Q: The target is a DUF2470 domain-containing protein from Cyanobacteriota, possibly just one domain of it: MADPLTPAISDRICKHMNDDHAEAIALYARALGQQPEATAATMLRIDAQGMDLEAQVNGDTVPLRIAFDHELADSEDAHQTLIALVKQARASLTSA

The starting binder is a 125-residue nanobody: QVQLQESGGGLVQPGGSLRLSCAASGFTISNAIMSWVRQAPGEGREWVSYIFVGTDTIYYADSVKGRFTIARDNVKNTLYLLMDSLKSDDTAVYYCARYGVYRPGGRPRDGLEVWGQGTQVTVSS

Here is the predicted structure of the unmutated complex.
């Protein structure tokens, strides 16, 4: 189902990602957020233009934002975009 | 030189108020993503609030919602944190930061984070 990206939908997406896809968030921080030493990350919010992460880097909390290449239309677009970004992050780390 | 300088910290009683300031130089905050992050003694850094300055889109950590207000003055190139109803749990060094913003496949040059030196807030009875 596709929902507009409201604050409530952002919270739901972030909870799902943090609960079930923690490794993907860490990959976003390492590969897309230029934090190669990040050991973990939390998704704080997602909006139509990007997502905000909090990475754990050498005992410090490092806030960062990953900008999307398009304005997200709804929650289904967010889902597909997040899937594409984890594939991109993995490819970036393995092709170095 | 890109710099952030915080000020306005101090000693305050529980229930009191403070206004923190963060003066930016070397860049304009008008299109930046700016934040306040705090670090209590012996703990890691905890984000407090951030703002997309260009759209005035604002977020707060649950621990400070309803008590803290982030604000900005583009003419003075300055970010603020208005803290009301302060509690002992709010005791920390408060940092102003510009978010690193990263585009997948883009170069990191313009996306690097910037941090201030911090200002101490102490809430004690």
């Amino acid at each position: 189902m596709a929902d507009p990206l409201t604050p409530a939908i952002s919270d739901r997406i972030c909870k799902h990602m943090n609960d079930d896809h923690a490794e993907a968030i860490a990959l976003y921080a390492r590969a897309l957020g230029q934090q190669p030493e990040a050991t973990a990350a939390t998704m704080l919010r997602i909006d139509a233009q990007g997502m905000d992460l909090e990475a754990q880097v050498n005992g410090d909390t490092v806030p960062l934002r990953i900008a999307f290449d398009h304005e997200l239309a709804d929650s289904e677009d967010a889902h597909q975009t997040l899937i594409a970004l984890v594939k991109q992050a993995r490819a970036s780390l393995t092709s170095a | 030189q890109v710099q952030l300088q915080e000020s306005g910290g101090g000693l305050v009683q529980p229930g009191g108020s403070l206004r923190l300031s963060c003066a930016a130089s070397g860049f304009t905050i008008s299109n930046a993503i700016m934040s306040w992050v705090r670090q209590a003694p012996g703990e890691g850094r905890e984000w407090v609030s951030y703002i997309f300055v260009g759209t005035d889109t604002i977020y707060y950590a649950d621990s400070v919602k309803g008590r803290f207000t982030i604000a900005r003055d583009n003419v003075k190139n300055t970010l603020y944190l208005l803290m009301d109803s302060l509690k002992s749990d709010d005791t920390a060094v408060y940092y102003c930061a510009r978010y690193g913003v990263y585009r997948p496949g883009g170069r990191p040059r313009d996306g690097l984070e910037v941090w201030g030196q911090g200002t101490q807030v102490t809430v004690s009875s």

Where do they meet?

A: Mainly along the target's strands, around Leu44, Arg45, Asp52 and Thr61 to Ala67, with Leu32 to Gln34 and Leu85 alongside. The binder's CDR2 loop lies against the strands, while CDR3 pairs its backbone with target Arg65 and Ala67. Numbering is sequential along each chain. All structures and outcomes here are computed, with nothing measured in a lab.

Q: If we introduce Y50D/E113D into the binder, should we expect it to improve?

A: No, expect a steep decline. Binder Tyr50, in CDR2, rests against target Arg45 and hydrogen-bonds to Asp52, whereas Glu113 in CDR3 only grazes target Val62 and Pro63. The variant cannot be placed reliably. Trading a ring for a negative charge beside target Asp52 is the likelier cause, though the swaps are not separated.

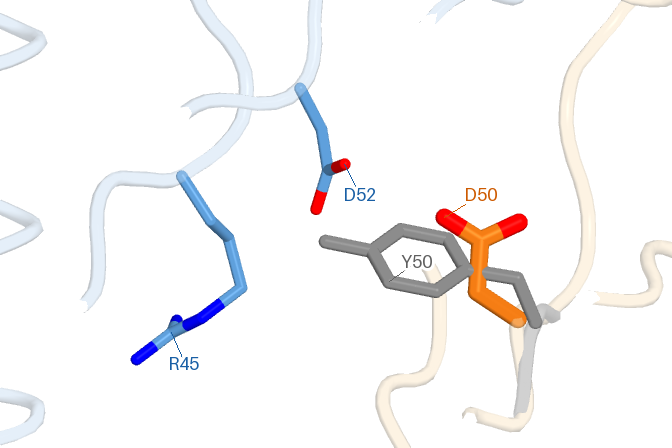
Y50D is overlaid on the earlier pose, with the old side chain gray, the new one orange, and target Arg45 and Asp52 blue. Dashes in these pictures mark polar contacts in a single prediction; a bond that most other predictions lack is treated as absent in the text.

Q: Does F52R/Y102S give better predicted affinity than the starting design has?

A: No, much poorer predicted affinity. Binder Phe52, in CDR2, leans on target Arg65. Tyr102, in CDR3, covers target Gly33, Gln34 and Leu64 and makes backbone hydrogen bonds to Arg65 and Ala67. No convincing arrangement emerges without these rings, perhaps because too much packing surface is gone.

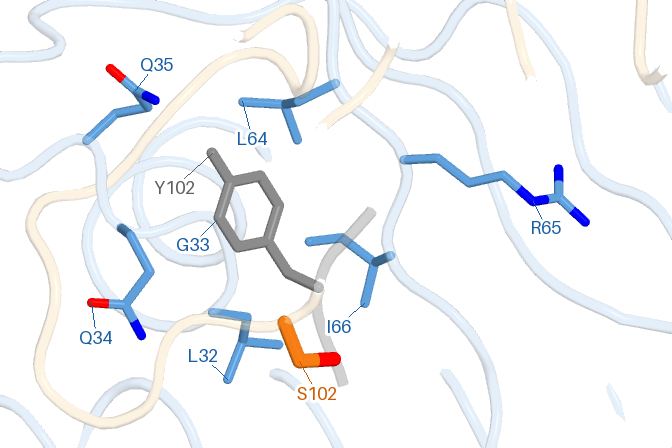
Y102S is superimposed on the earlier pose near target Gly33, Gln34, Leu64 and Arg65.

Q: Would moving to V101Y/Y102Q improve our hit?

A: No, a setback is predicted, so the starting design stays. Binder Val101, in CDR3, only brushes target Arg65 and Ala67. The variant's placement is uncertain, but a ring at 101 apparently cannot make up for a flexible, polar glutamine replacing the ring at 102.

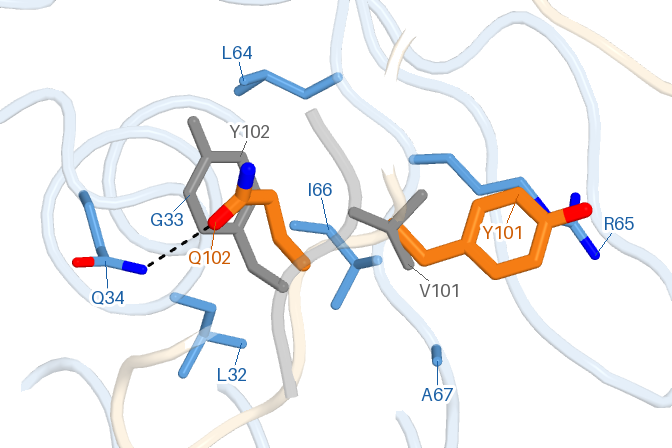
V101Y/Y102Q is shown with target Leu32 to Gln34 and Leu64 to Ala67.

Q: Does T57N help or hurt?

A: It helps greatly in the prediction and becomes the best design so far. Binder Thr57, in CDR2, has no consistent contact, and Asn57 merely skims target Leu44. The binder shifts, however: in CDR1, Asn31 gains a hydrogen bond to target Arg45, and Ile33 settles against target Pro63 and Leu64. Binder Phe52 leaves target Arg65, and binder Tyr59 leaves target Arg45. The benefit may come from this repositioning, since the asparagine's own contact explains little.

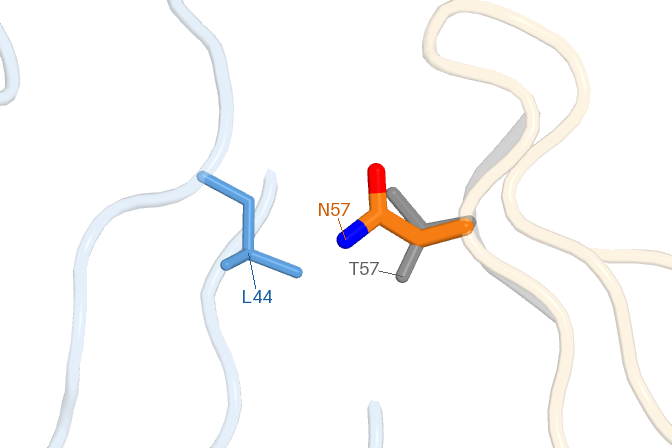
T57N appears beside target Leu44, with the old binder aligned to the new pose.

Q: Is adding T55A expected to increase affinity?

A: No, essentially no change is expected, and Thr55 stays. This CDR2 threonine sits against target Arg45, which the smaller alanine hardly reaches. Binder Asn31 and Tyr59 lose hydrogen bonds, while the binder's own Arg45, in the framework, gains a salt bridge to target Asp60. The gains and losses may cancel.

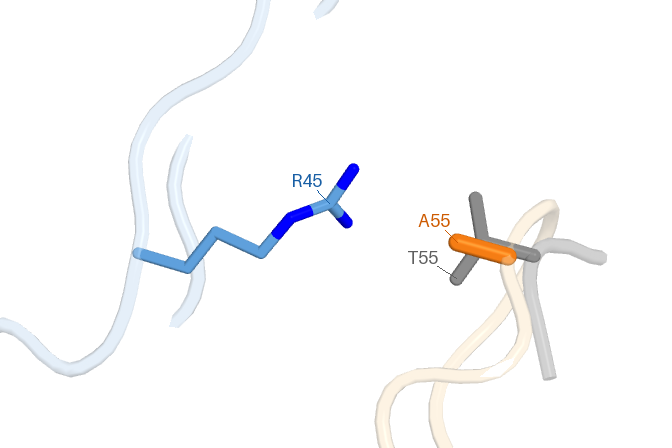
T55A appears beside target Arg45, with the old binder aligned to the new pose.

Q: If we introduce F52R/R107Q, should we expect an improvement?

A: No, expect a large decline. Binder Phe52 now nestles against target Leu44, Asp52 and Pro63. Arginine there forms a salt bridge to target Asp47 but also approaches the positive Arg45 and Arg65, and the pose shifts. In CDR3, Gln107 loses the backbone hydrogen bond that Arg107 makes to target Gln34. Lost packing and charge repulsion plausibly outweigh the new bridge.

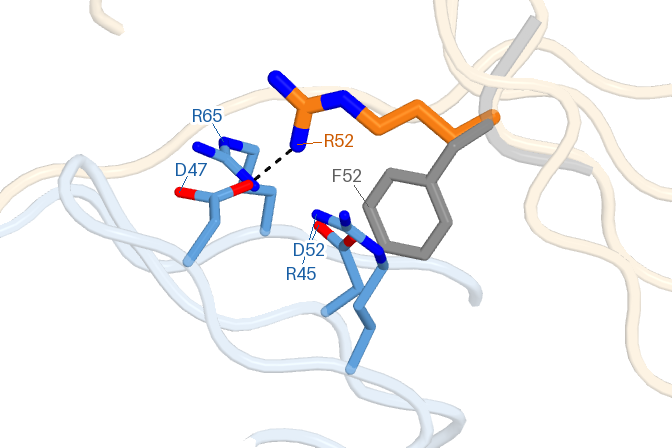
F52R is shown among target Arg45, Asp47, Asp52 and Arg65, with the old binder overlaid on the new pose.

Q: Does F52T/G54D give better modelled affinity than the best design so far?

A: No, far poorer modelled affinity. Threonine seems too short to replace the ring on target Leu44, Asp52 and Pro63, and only grazes Arg45. Nearby in CDR2, Gly54 lightly touches that arginine, while Asp54 finds no lasting partner. The binder moves, and its Ile33 comes off target Pro63 and Leu64.

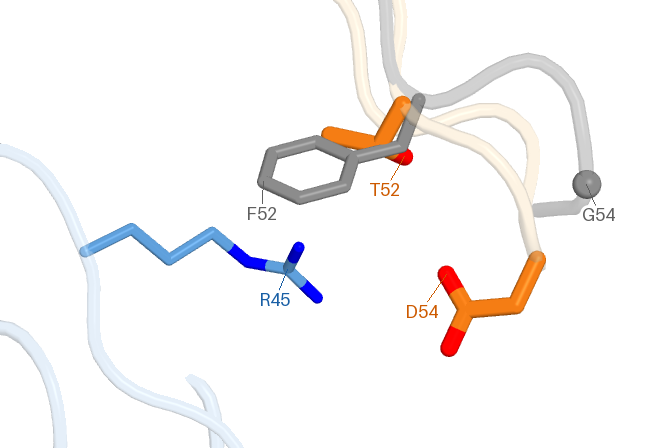
F52T/G54D is shown near target Arg45, with the old binder overlaid on the new pose.

Q: Would adopting G100P/Y102W improve our hit?

A: Yes, an improvement is predicted, and both swaps join T57N in the best design so far. Binder Trp102 keeps the backbone pairing with target Arg65 and Ala67, exchanges contact with Leu64 for Leu32, and adds a hydrogen bond to the Gly33 backbone. Its indole offers both a broad face and an NH donor. Binder Pro100, like the glycine, hardly meets target Arg65, though it might stiffen CDR3. The pose also shifts, with framework Trp47 gaining a hydrogen bond to target Thr61. Neither swap can take sole credit.

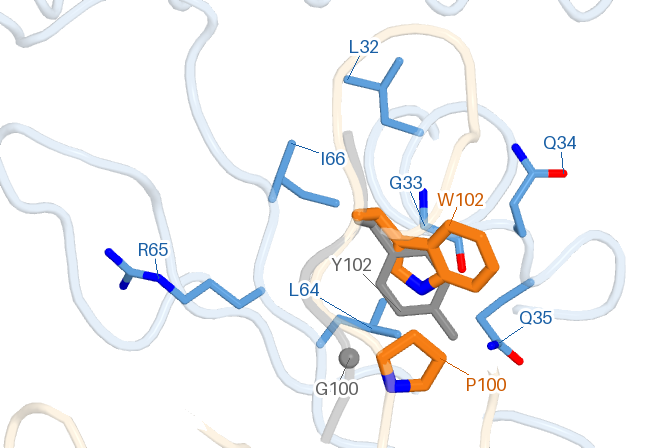
G100P/Y102W is shown with target Leu32 to Gln35 and Leu64 to Ile66.

Q: Does P104L/G106N help or hurt?

A: It is predicted to hurt badly. In CDR3, Pro104 rests on target Leu85, and leucine additionally reaches Leu32 and Asp69. Binder position 106 touches the target only lightly with either residue. The added contacts do not explain the decline. Proline restricts the backbone and glycine permits unusual turns, so replacing them may disturb the loop's shape.

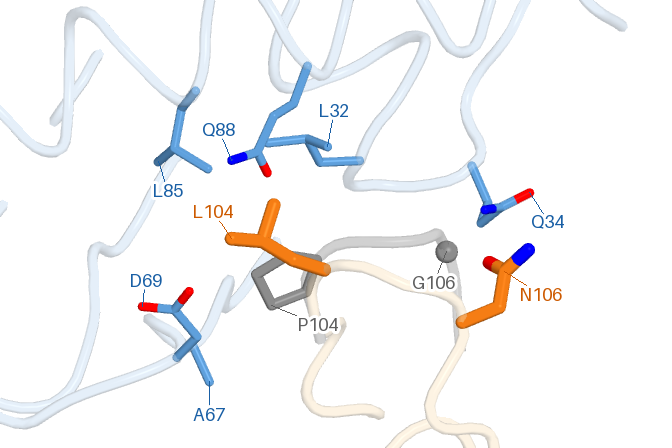
P104L/G106N is shown near target Leu32, Gln34, Asp69 and Leu85.

Q: Is P104H alone expected to increase affinity?

A: No, a decrease is expected. Histidine retains target Leu85, adds Asp69 and makes a backbone hydrogen bond with Ala67, while binder Trp47 loses its bond to target Thr61, as in the previous round. Again, more local contact brings no benefit, suggesting that proline matters for its shape.

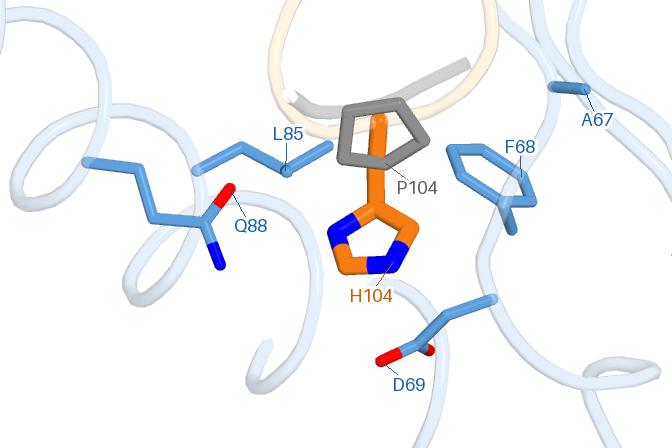
P104H is shown with target Ala67, Asp69, Leu85 and Gln88.

Q: If we introduce N57D/G106D, should we expect a better binder?

A: No, expect a sharp decline. Binder Asn57 now hydrogen-bonds to target Arg45. Aspartate makes that a salt bridge but lies close to the negative target Asp52. Binder Asp106 turns a glancing contact with target Gln34 into a backbone hydrogen bond. Repulsion at 57 or the loss of glycine's flexibility could be responsible.

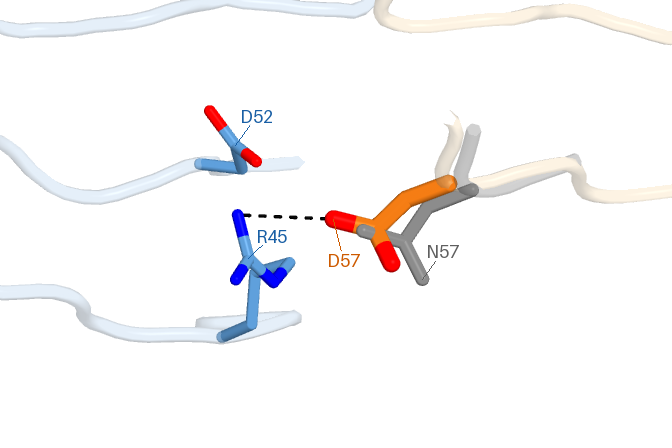
N57D is shown beside target Arg45 and Asp52.

Q: Does Y50H give better computed affinity than the best design so far?

A: No, much poorer computed affinity. Binder Tyr50 spans target Leu44, Glu54 and Pro63 and hydrogen-bonds to Glu54. Histidine keeps only Pro63. This lone swap suggests that the site needs tyrosine's reach, with a ring for the nonpolar surface and a hydroxyl for the acid.

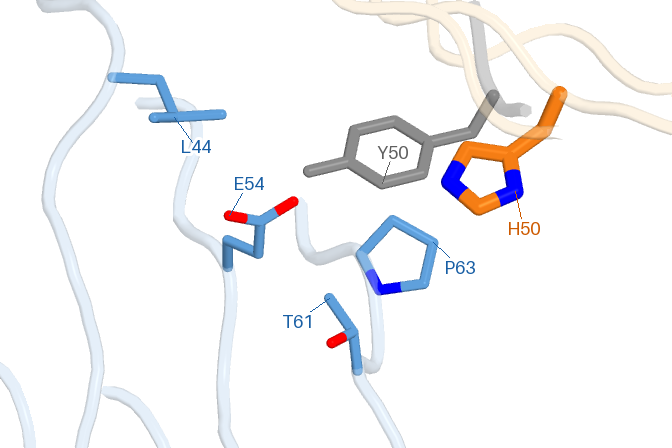
Y50H is shown with target Leu44, Glu54, Thr61 and Pro63.

Q: Would taking V101Y by itself improve our hit?

A: No, the prediction is a setback. Both valine and tyrosine lie against target Arg65, so the ring finds no new partner. Other contacts rearrange, and binder Phe52 loses target Leu44. The extra bulk may nudge the interface out of its better fit.

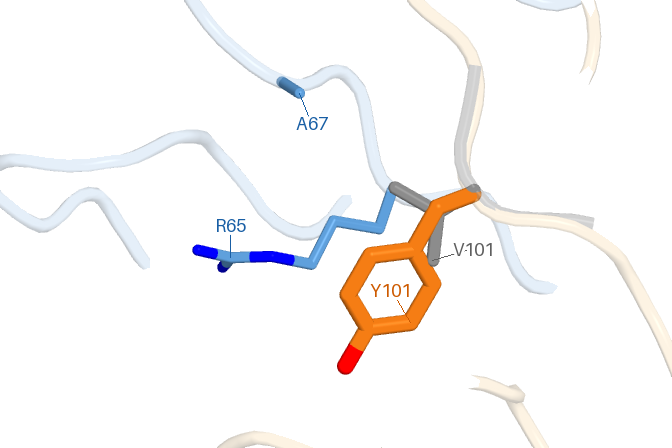
V101Y is shown beside target Arg65 and Ala67.

Q: Does W102M help or hurt?

A: Neither, by the prediction, so Trp102 stays. Methionine gives up target Leu32 and the hydrogen bond to Gly33, but still covers Gly33, Gln34 and Ile66 and preserves the backbone pairing. A sizeable, mostly nonpolar side chain seems sufficient here, and the indole's hydrogen bond looks dispensable.

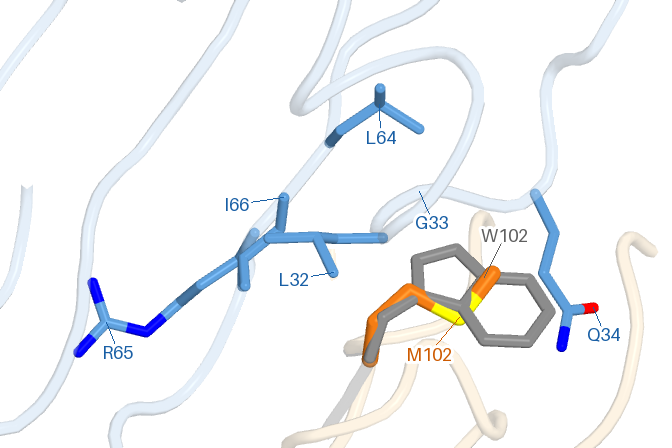
W102M is shown with target Leu32 to Gln34 and Leu64 to Ile66.

Q: Is F52R/Y59N expected to raise affinity?

A: No, a large decrease is expected. Binder Arg52 forms a salt bridge with target Asp52 but gives up phenylalanine's contacts with Leu44 and Pro63. Binder Tyr59, also in CDR2, leans on target Leu44, whereas Asn59 makes no stable contact. Uncovering that leucine probably costs more than the charge pair returns.

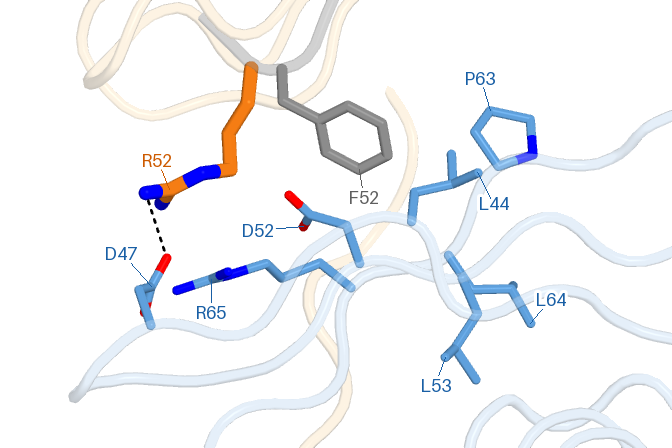
F52R is shown among target Leu44, Asp47, Asp52, Pro63 and Arg65.

Q: With F52D/Y59Q instead, should we expect the binder to improve?

A: No, expect a severe decline. Both rings on target Leu44 give way to polar groups, and no dependable pose results. An aspartate at binder position 52 could also repel target Asp52.

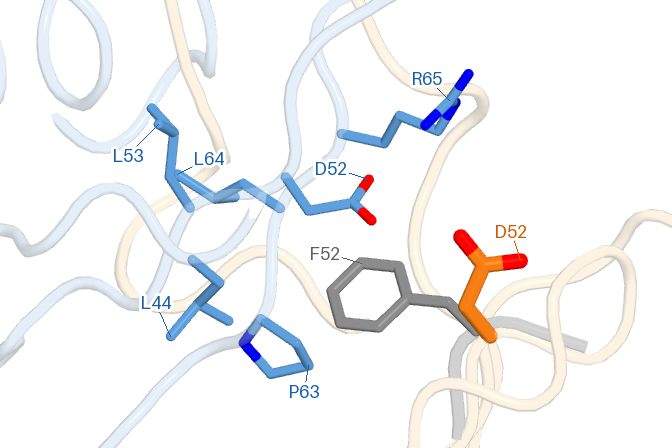
F52D is overlaid on the earlier pose near target Leu44, Asp52 and Pro63.

Q: Does Y99W/G105S give better predicted affinity than the best design so far?

A: Yes, better predicted affinity, and both CDR3 swaps are kept. Binder Trp99 sits on target Val62 and Pro63, as the tyrosine does, and its larger ring may cover these nonpolar residues more fully. Ser105, like the glycine, only brushes target Gln88, while neighbouring Pro104 gains contact with target Asp69. Either swap could supply the benefit.

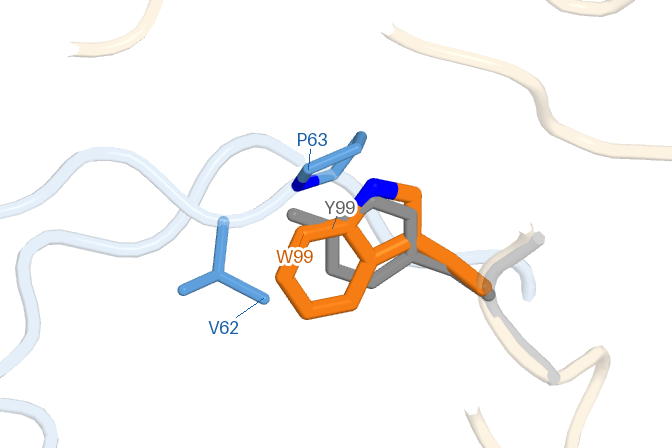
Y99W is shown against target Val62 and Pro63.

Q: Would adding F52E/Y59E to that design improve our hit?

A: No, a major setback is predicted. Binder Phe52 and Tyr59 both contact target Leu44, and with glutamates in their place the binder has no reliable position. Negative charges probably suit neither that leucine nor the nearby target Asp52 and Glu54.

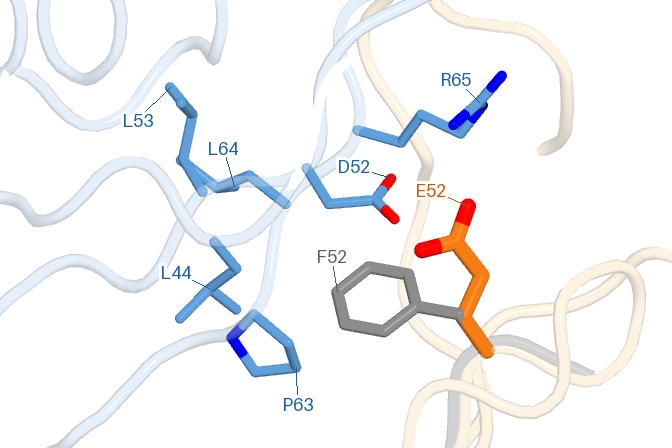
F52E is superimposed on the earlier pose near target Leu44, Asp52 and Pro63.

Q: Which design comes out best overall?

A: The one carrying T57N/Y99W/G100P/Y102W/G105S, which has a confidently modelled interface and is predicted to be far better than the start: QVQLQESGGGLVQPGGSLRLSCAASGFTISNAIMSWVRQAPGEGREWVSYIFVGTDNIYYADSVKGRFTIARDNVKNTLYLLMDSLKSDDTAVYYCARWPVWRPSGRPRDGLEVWGQGTQVTVSS

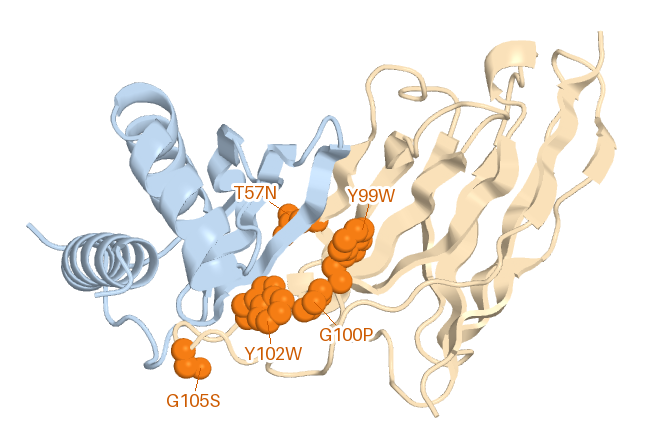
The whole complex has the target in pale blue and the binder in pale orange, with side chains that differ from the start as orange spheres.

Q: What does this target want from a binder?

A: The predictions favor aromatic cover over target Leu44, Val62 and Pro63, supplied by binder Tyr50, Phe52, Tyr59 and Trp99. The case is clearest for Tyr50, since the others change only in pairs. They also favor a neutral asparagine at binder position 57, beside target Arg45, in a pose where binder Ile33 meets target Pro63 to Arg65.

In CDR3, they favor backbone pairing with target Arg65 and Ala67 through a bulky residue at 102, with tryptophan and methionine about equal. Valine is preferred at 101 and proline at 104, while Pro100 and Ser105 come with improvements without being isolated.

They disfavor small or charged replacements for the CDR2 rings, even when a salt bridge forms, and tyrosine at 101. On the evidence of paired swaps, they also argue against serine or glutamine at 102 and against replacing Gly106.